# Side-chain swaps in a nanobody against a DUF4339 domain-containing protein

The target is a DUF4339 domain-containing protein from Erysipelotrichaceae, or possibly one domain of it.

Target sequence: MDAGSEKIWYYMKNDGSRDKYGPYSDKELSNLISKGILDGNDWIWMPDLSQWMKIGNTIYSFYLTESSEFENDFNI

Starting nanobody (VHH, 120 residues): QVQLQESGGGLVQPGGSLRLSCAASGSSRTPSVMGWYRQDPGKGRELVALISKDGMTKYAGSVKGRFTISRDNAKNTVYLEMSSLKPEDTAVYYCNAVLLLSSTRRRKFWGQGTQVTVSS

Structure prediction before any mutation:
Amino acid sequence: MDAGSEKIWYYMKNDGSRDKYGPYSDKELSNLISKGILDGNDWIWMPDLSQWMKIGNTIYSFYLTESSEFENDFNI
Amino acid sequence: QVQLQESGGGLVQPGGSLRLSCAASGSSRTPSVMGWYRQDPGKGRELVALISKDGMTKYAGSVKGRFTISRDNAKNTVYLEMSSLKPEDTAVYYCNAVLLLSSTRRRKFWGQGTQVTVSS
Repeated sequence: MDAGSEKIWYYMKNDGSRDKYGPYSDKELSNLISKGILDGNDWIWMPDLSQWMKIGNTIYSFYLTESSEFENDFNI
Repeated sequence: QVQLQESGGGLVQPGGSLRLSCAASGSSRTPSVMGWYRQDPGKGRELVALISKDGMTKYAGSVKGRFTISRDNAKNTVYLEMSSLKPEDTAVYYCNAVLLLSSTRRRKFWGQGTQVTVSS
């Protein structure tokens, strides 16, 4: 709810290492994504979640890089 | 091209309820995120609520407990059930959808807005 206040988020890169990093606030997590350090295939988790979630399937996919108005050939 | 079609806005008395709907068309992909923003004249857009494909939600503090966001992934449609409406909820409400182009890139789409007015 409140962006950037509580440090509750952990991440794992989708690289097979299973190294866990955290805790991060909502704002810190959002920045990691917007800077390209994390992408949609990477995993995030917080204590209330029963399992890790791919960033691309979460609300944090919002912070991925914006495409130009002229899209690739995917049919959207 | 993706198009967002909003409905459900209108005039309501304080304490009343409205249900907003927004359907995304023109895409074969299920949006990763759908949601609602609102804007008062002369101000920037503010987040109201978001919901991800997996059902993760986020609400602005000012609407928590009064608004409920939901979505139907098969219909690419997002809903906002608004209850206990207050005059300060008066705004143009904009539907938003996020489609992933790749693991690193996404594209946002916006509706044209629907007016919600809370007044006695």

The site combines helical and loop residues, chiefly target Gly56 to Ser67, with Asp39, Gly40 and Met53. The nanobody's CDR1 and CDR2 gather around target Ile59, while CDR3 runs along target Leu64 to Ser67. Numbering is sequential along each chain, not an antibody scheme.

All structures and binding effects here are computed, not measured, and may be mistaken. Each mutant is built on and compared with the incumbent, the best design so far.

## S52N+L101I

This pair is predicted to weaken binding, so the starting design stays. Binder Ser52 in CDR2 hydrogen-bonds to the backbone of target Asn57 and rests against Thr58 and Ile59, while binder Leu101 in CDR3 meets target Phe74. The mutant cannot be placed reliably. The larger Asn may crowd its site, but the swaps are not separated.

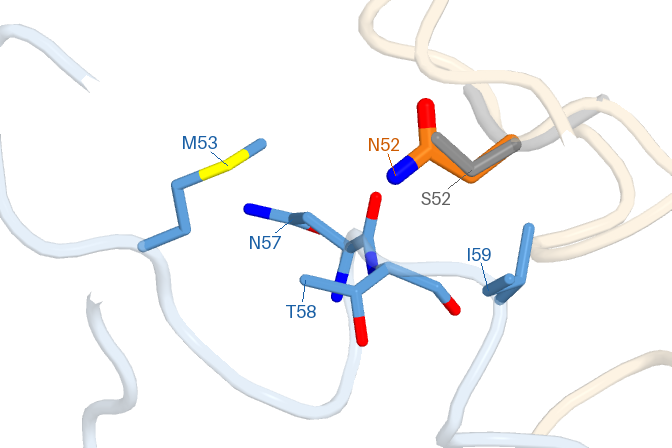
S52N overlaid on the earlier pose near target Met53, Asn57, Thr58 and Ile59, with the old side chain gray, the new one orange and target residues blue. Here and below, any dashes link polar atoms that lie close in one sampled model; a bond that most other predictions lack is treated as absent in the text.

## S52G

Predicted affinity is higher with S52G, which becomes the incumbent. Gly52 gives up the serine's hydrogen bond and only grazes target Asn57, Thr58 and Ile59. However, binder Lys53 gains contact and a backbone hydrogen bond with target Asn57, and binder Asp54 reaches target Thr58. Removing the side chain probably lets CDR2 settle closer, outweighing the loss of binder Leu101's contact with target Phe74.

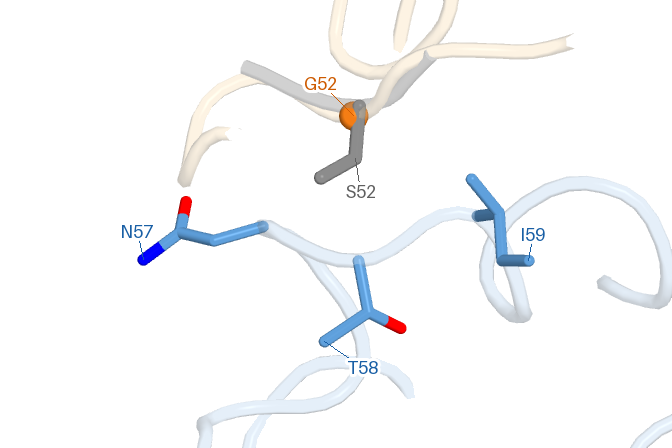
S52G beside target Asn57, Thr58 and Ile59.

## G52R

G52R is predicted to diminish binding sharply and is dropped. A long, charged side chain replaces a glycine lying right beside target Asn57 to Ile59, and no dependable pose results. Lack of room is the likely cause.

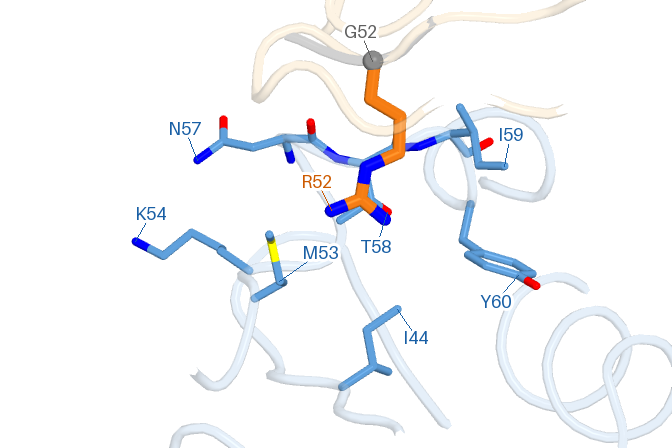
G52R overlaid on the earlier pose near target Met53, Asn57, Thr58, Ile59 and Tyr60.

## M56H+L100M

Predicted affinity is far lower with this pair, and the incumbent stands. Binder Met56 in CDR2 lies against target Thr58, Ile59 and Tyr60, and binder Leu100 in CDR3 covers target Gly56. The mutant's pose is uncertain. A rigid, polar histidine may suit this largely hydrophobic patch poorly, though either swap could be responsible.

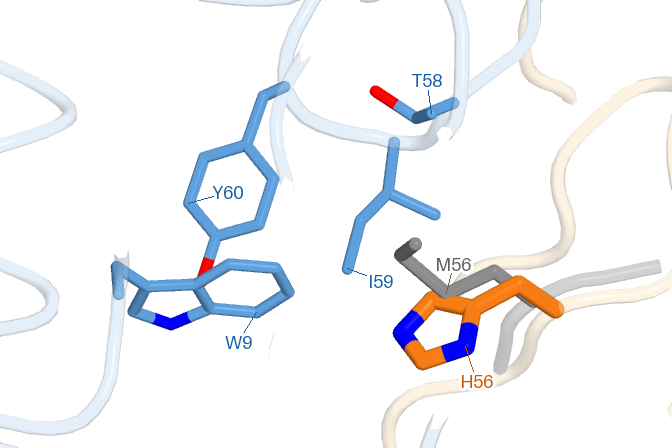
M56H overlaid on the earlier pose near target Trp9, Thr58, Ile59 and Tyr60.

## K58M

K58M is predicted to weaken binding and is not kept. At this CDR2 position, lysine and methionine both lean on target Ile59. The swap removes a positive charge facing an acidic protein, but the contacts do not explain the loss.

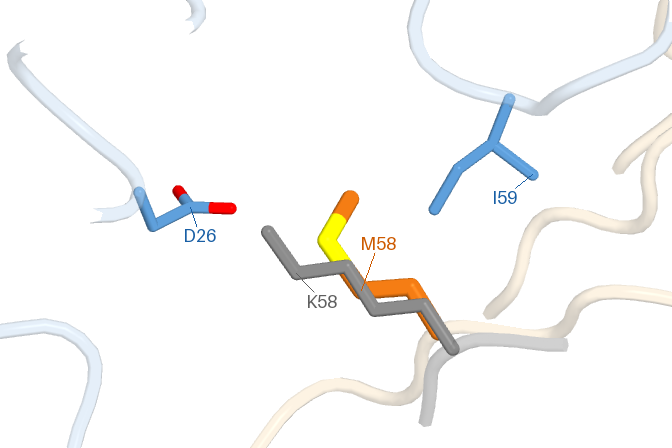
K58M with target Asp26 and Ile59.

## G26N+S103V

Together these swaps are predicted to weaken binding greatly, and both are discarded. Binder Gly26 in CDR1 has no lasting target contact, whereas binder Ser103 in CDR3 touches target Asp39 and shares a backbone hydrogen bond with Gly40. No reliable pose emerges. Branched valine could disturb that pairing, or losing glycine could reshape CDR1.

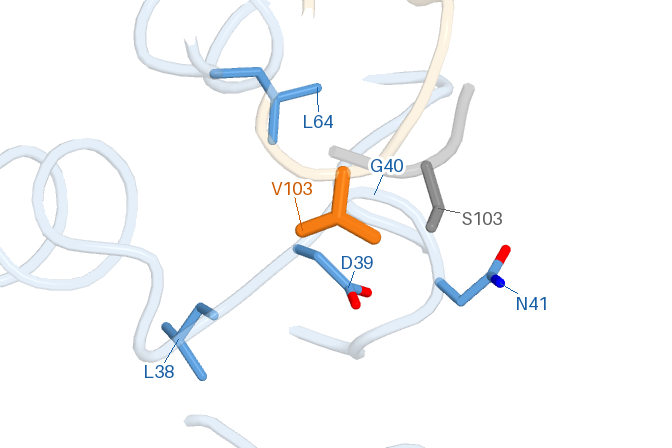
S103V overlaid on the earlier pose near target Asp39, Gly40 and Asn41.

## L100G

Predicted affinity is much lower with L100G, so leucine stays. Binder Leu100 covers target Gly56, whose lack of a side chain leaves space for a bulky partner. Glycine probably empties that space and loosens CDR3, and the complex is no longer modelled with confidence.

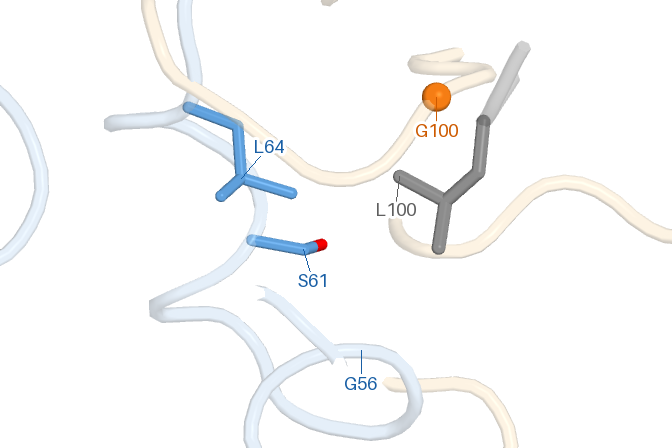
L100G overlaid on the earlier pose near target Gly56, Ser61 and Leu64.

## V33I+L99I

This mutant is predicted to boost binding and becomes the incumbent. In CDR1, Ile33 keeps valine's contact with target Ile59 and extends to Phe62. In CDR3, Ile99 brushes target Ile76, where leucine had no stable contact.

Binder Ser32 also gains a hydrogen bond to the backbone of target Gly56, and binder Leu100 reaches target Leu64, while binder Lys108 loses close contact with target Phe62. Fuller hydrophobic packing is a plausible explanation, although neither swap is tested alone.

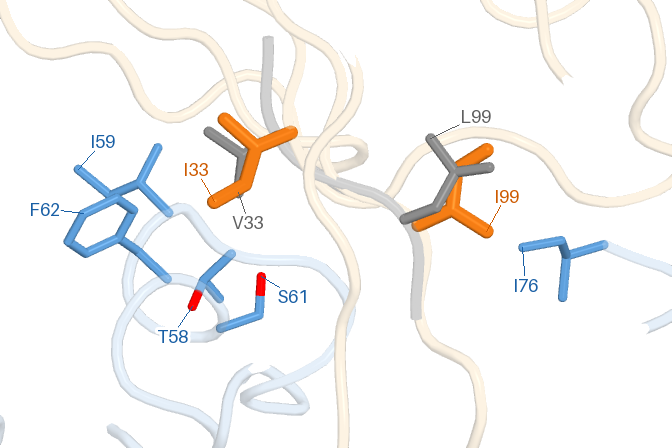
V33I+L99I with target Ile59, Phe62 and Ile76.

## S28T

S28T leaves predicted affinity essentially unchanged and is not adopted. Neither residue at this CDR1 position holds a target contact, so the extra methyl group appears to matter little.

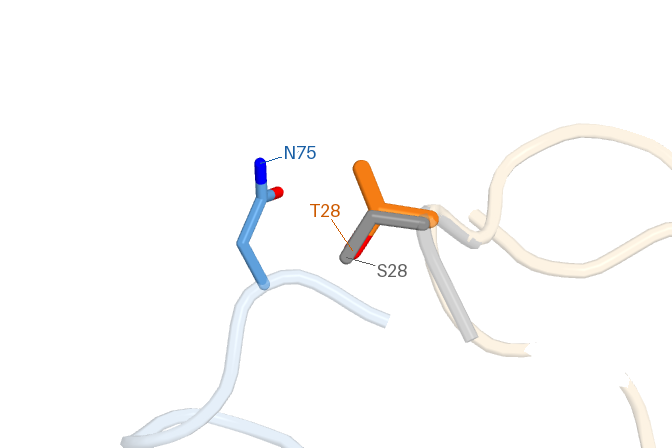
S28T with target Asn75.

## T104G+R105Y

These CDR3 swaps are predicted to diminish binding severely and are set aside. Binder Thr104 rests on target Asp39 and pairs its backbone with Thr65, while binder Arg105 skims target Thr65 to Ser68. The mutant has no trustworthy pose. Added flexibility or lost charge near target Glu66 could each contribute.

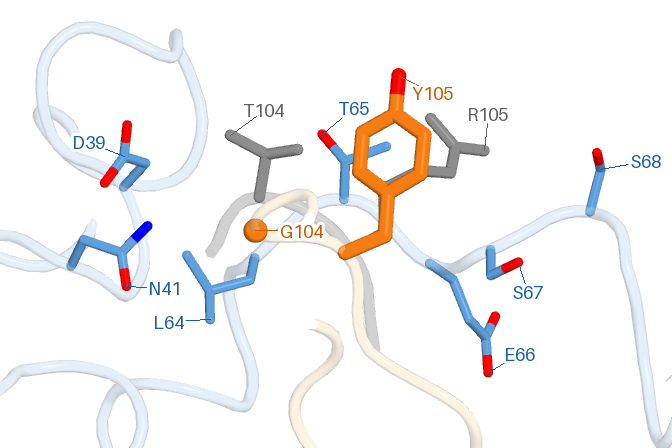
T104G+R105Y with target Asp39, Asn41 and Leu64 to Ser68.

## M56L+T104L

Predicted affinity is again far lower, and the incumbent holds. Binder Met56 fits against target Met53, Thr58, Ile59 and Tyr60, and binder Thr104 sits by target Asp39 and Thr65. With both replaced, the pose is unresolved. Leucine may be too branched for the first site or too nonpolar for the second.

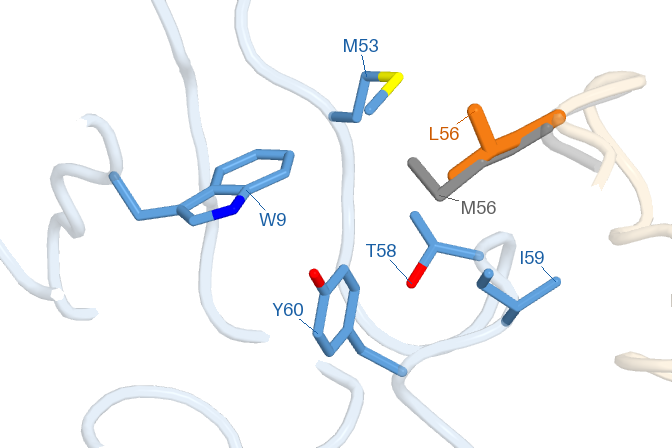
M56L overlaid on the earlier pose near target Met53, Thr58, Ile59 and Tyr60.

## D54N

D54N is predicted to weaken binding substantially and is rejected. Binder Asp54 in CDR2 contacts target Met53, Asn57 and Thr58, with a backbone hydrogen bond to Asn57. Asparagine is nearly the same shape, yet gives no reliable pose. The carboxylate may stabilize the CDR2 turn, but the contacts do not show why it matters.

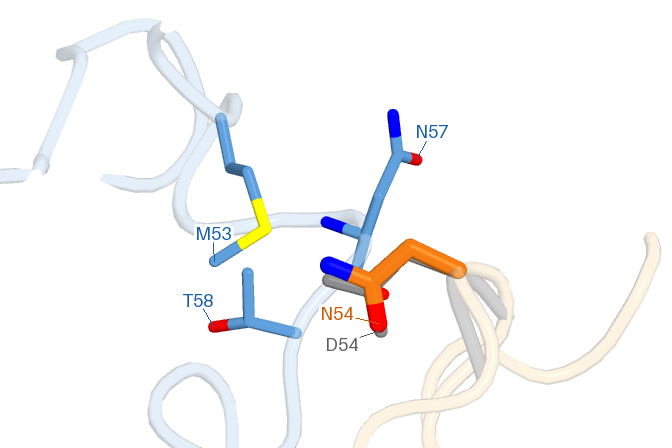
D54N overlaid on the earlier pose near target Met53, Asn57 and Thr58.

## R106I

With R106I, predicted affinity is much lower, so arginine is retained. Binder Arg106 in CDR3 forms a salt bridge with target Glu66, lies along Leu64 and hydrogen-bonds to the backbone of Phe62 and Leu64. Its own backbone pairs with target Thr65 and Ser67. Isoleucine lacks the charge and side-chain donors, which probably explains why no convincing pose remains.

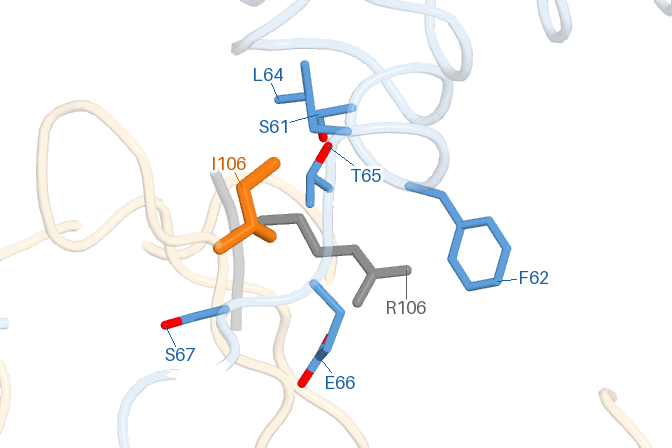
R106I overlaid on the earlier pose near target Phe62 and Leu64 to Ser67.

## S32D

S32D is predicted to diminish binding strongly and is not carried forward. Binder Ser32 in CDR1 hydrogen-bonds to target Ser61 and the backbone of Gly56. Aspartate is larger, charged and unable to donate a side-chain hydrogen bond, a likely mismatch here. The mutant's placement is uncertain.

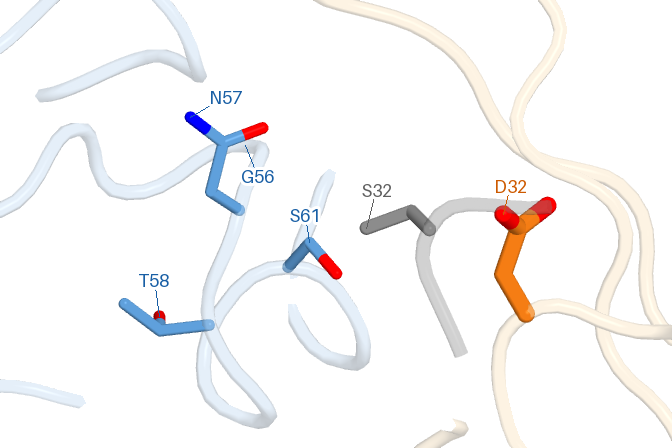
S32D with target Gly56, Asn57, Thr58 and Ser61.

## L50M+T57V

This CDR2 pair is predicted to strengthen binding and becomes the incumbent. Binder Leu50 only grazes target Ile59, whereas the longer, flexible Met50 sits firmly against it. Binder Val57, like the threonine before it, makes marginal contact with the same residue. Better enclosure of Ile59 may account for the gain, but the swaps share the credit.

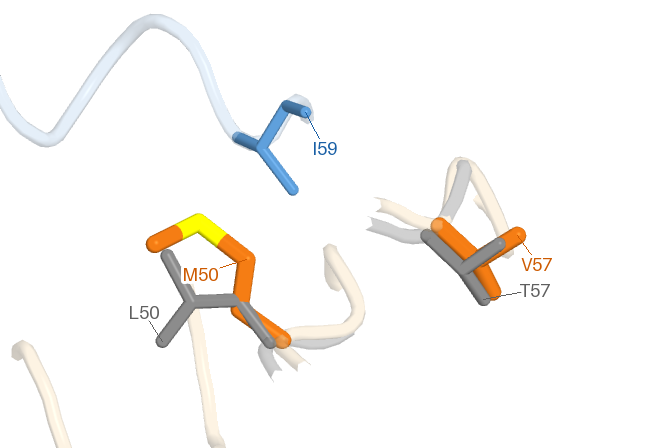
L50M+T57V around target Ile59.

## K58V+K108T

Predicted affinity is lower for this mutant, which is dropped. Binder Val58 contacts target Ile59 more closely than lysine does. In CDR3, Thr108 hydrogen-bonds to target Glu66, which Lys108 only brushes. Binder Ile33 and Arg106 also gain contact with target Ser61 and Phe62, respectively. These additions do not explain the decline, which might instead reflect losing positive charge against an acidic target.

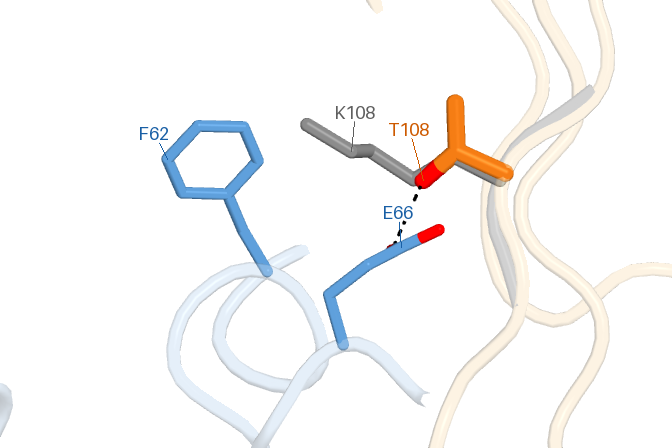
K108T with target Phe62 and Glu66.

## S103R

S103R has little effect on predicted affinity, and the incumbent remains. Binder Arg103 keeps serine's contacts with target Asp39 and Asn41 and its backbone hydrogen bond with Gly40, adding a salt bridge to Asp39. The cost of desolvating and ordering a long side chain may cancel that benefit.

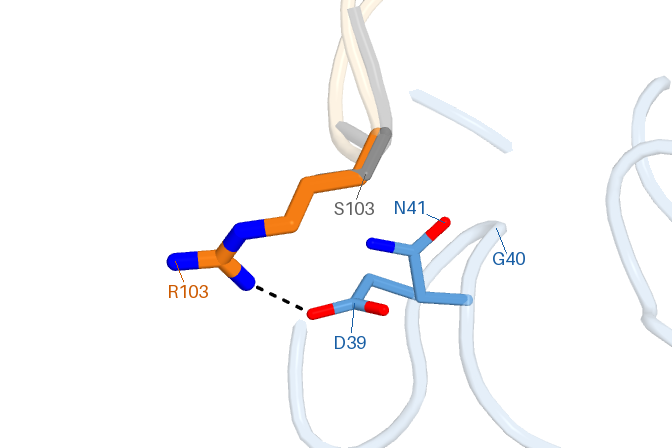
S103R with target Asp39, Gly40 and Asn41.

## The resulting design

The best design carries V33I+L50M+S52G+T57V+L99I. Its predicted affinity is far higher than that of the starting nanobody, and its interface is modelled with moderate confidence.

Final sequence: QVQLQESGGGLVQPGGSLRLSCAASGSSRTPSIMGWYRQDPGKGRELVAMIGKDGMVKYAGSVKGRFTISRDNAKNTVYLEMSSLKPEDTAVYYCNAVILLSSTRRRKFWGQGTQVTVSS

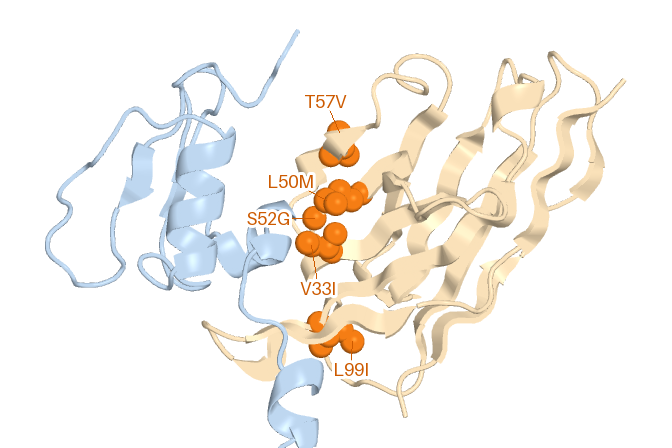
The final complex, with the target pale blue, the binder pale orange and side chains that differ from the start as orange spheres.

## What this target wants from a binder

The predictions favor hydrophobic side chains around target Ile59 and Phe62, supplied by binder Ile33, Met50 and Met56, although evidence at these positions comes from paired swaps. Binder Leu100 provides needed bulk over target Gly56 and Leu64. Glycine is preferred at binder position 52, apparently letting Lys53 and Asp54 pair their backbones with target Asn57.

The favored polar anchors on the binder are the small hydroxyl of Ser32 at target Gly56 and Ser61, the carboxylate of Asp54, and the long, positive Arg106 at target Phe62 to Glu66. The backbone of binder residues 103, 104 and 106 also holds CDR3 against target Gly40, Thr65 and Ser67.

The predictions argue against bulk at binder position 52, aspartate at 32, stripping the side chain from 100, and neutralizing Asp54, Lys58 or Arg106. Binder positions 28 and 103 tolerate threonine and arginine, respectively, but an extra contact or salt bridge does not by itself raise predicted affinity.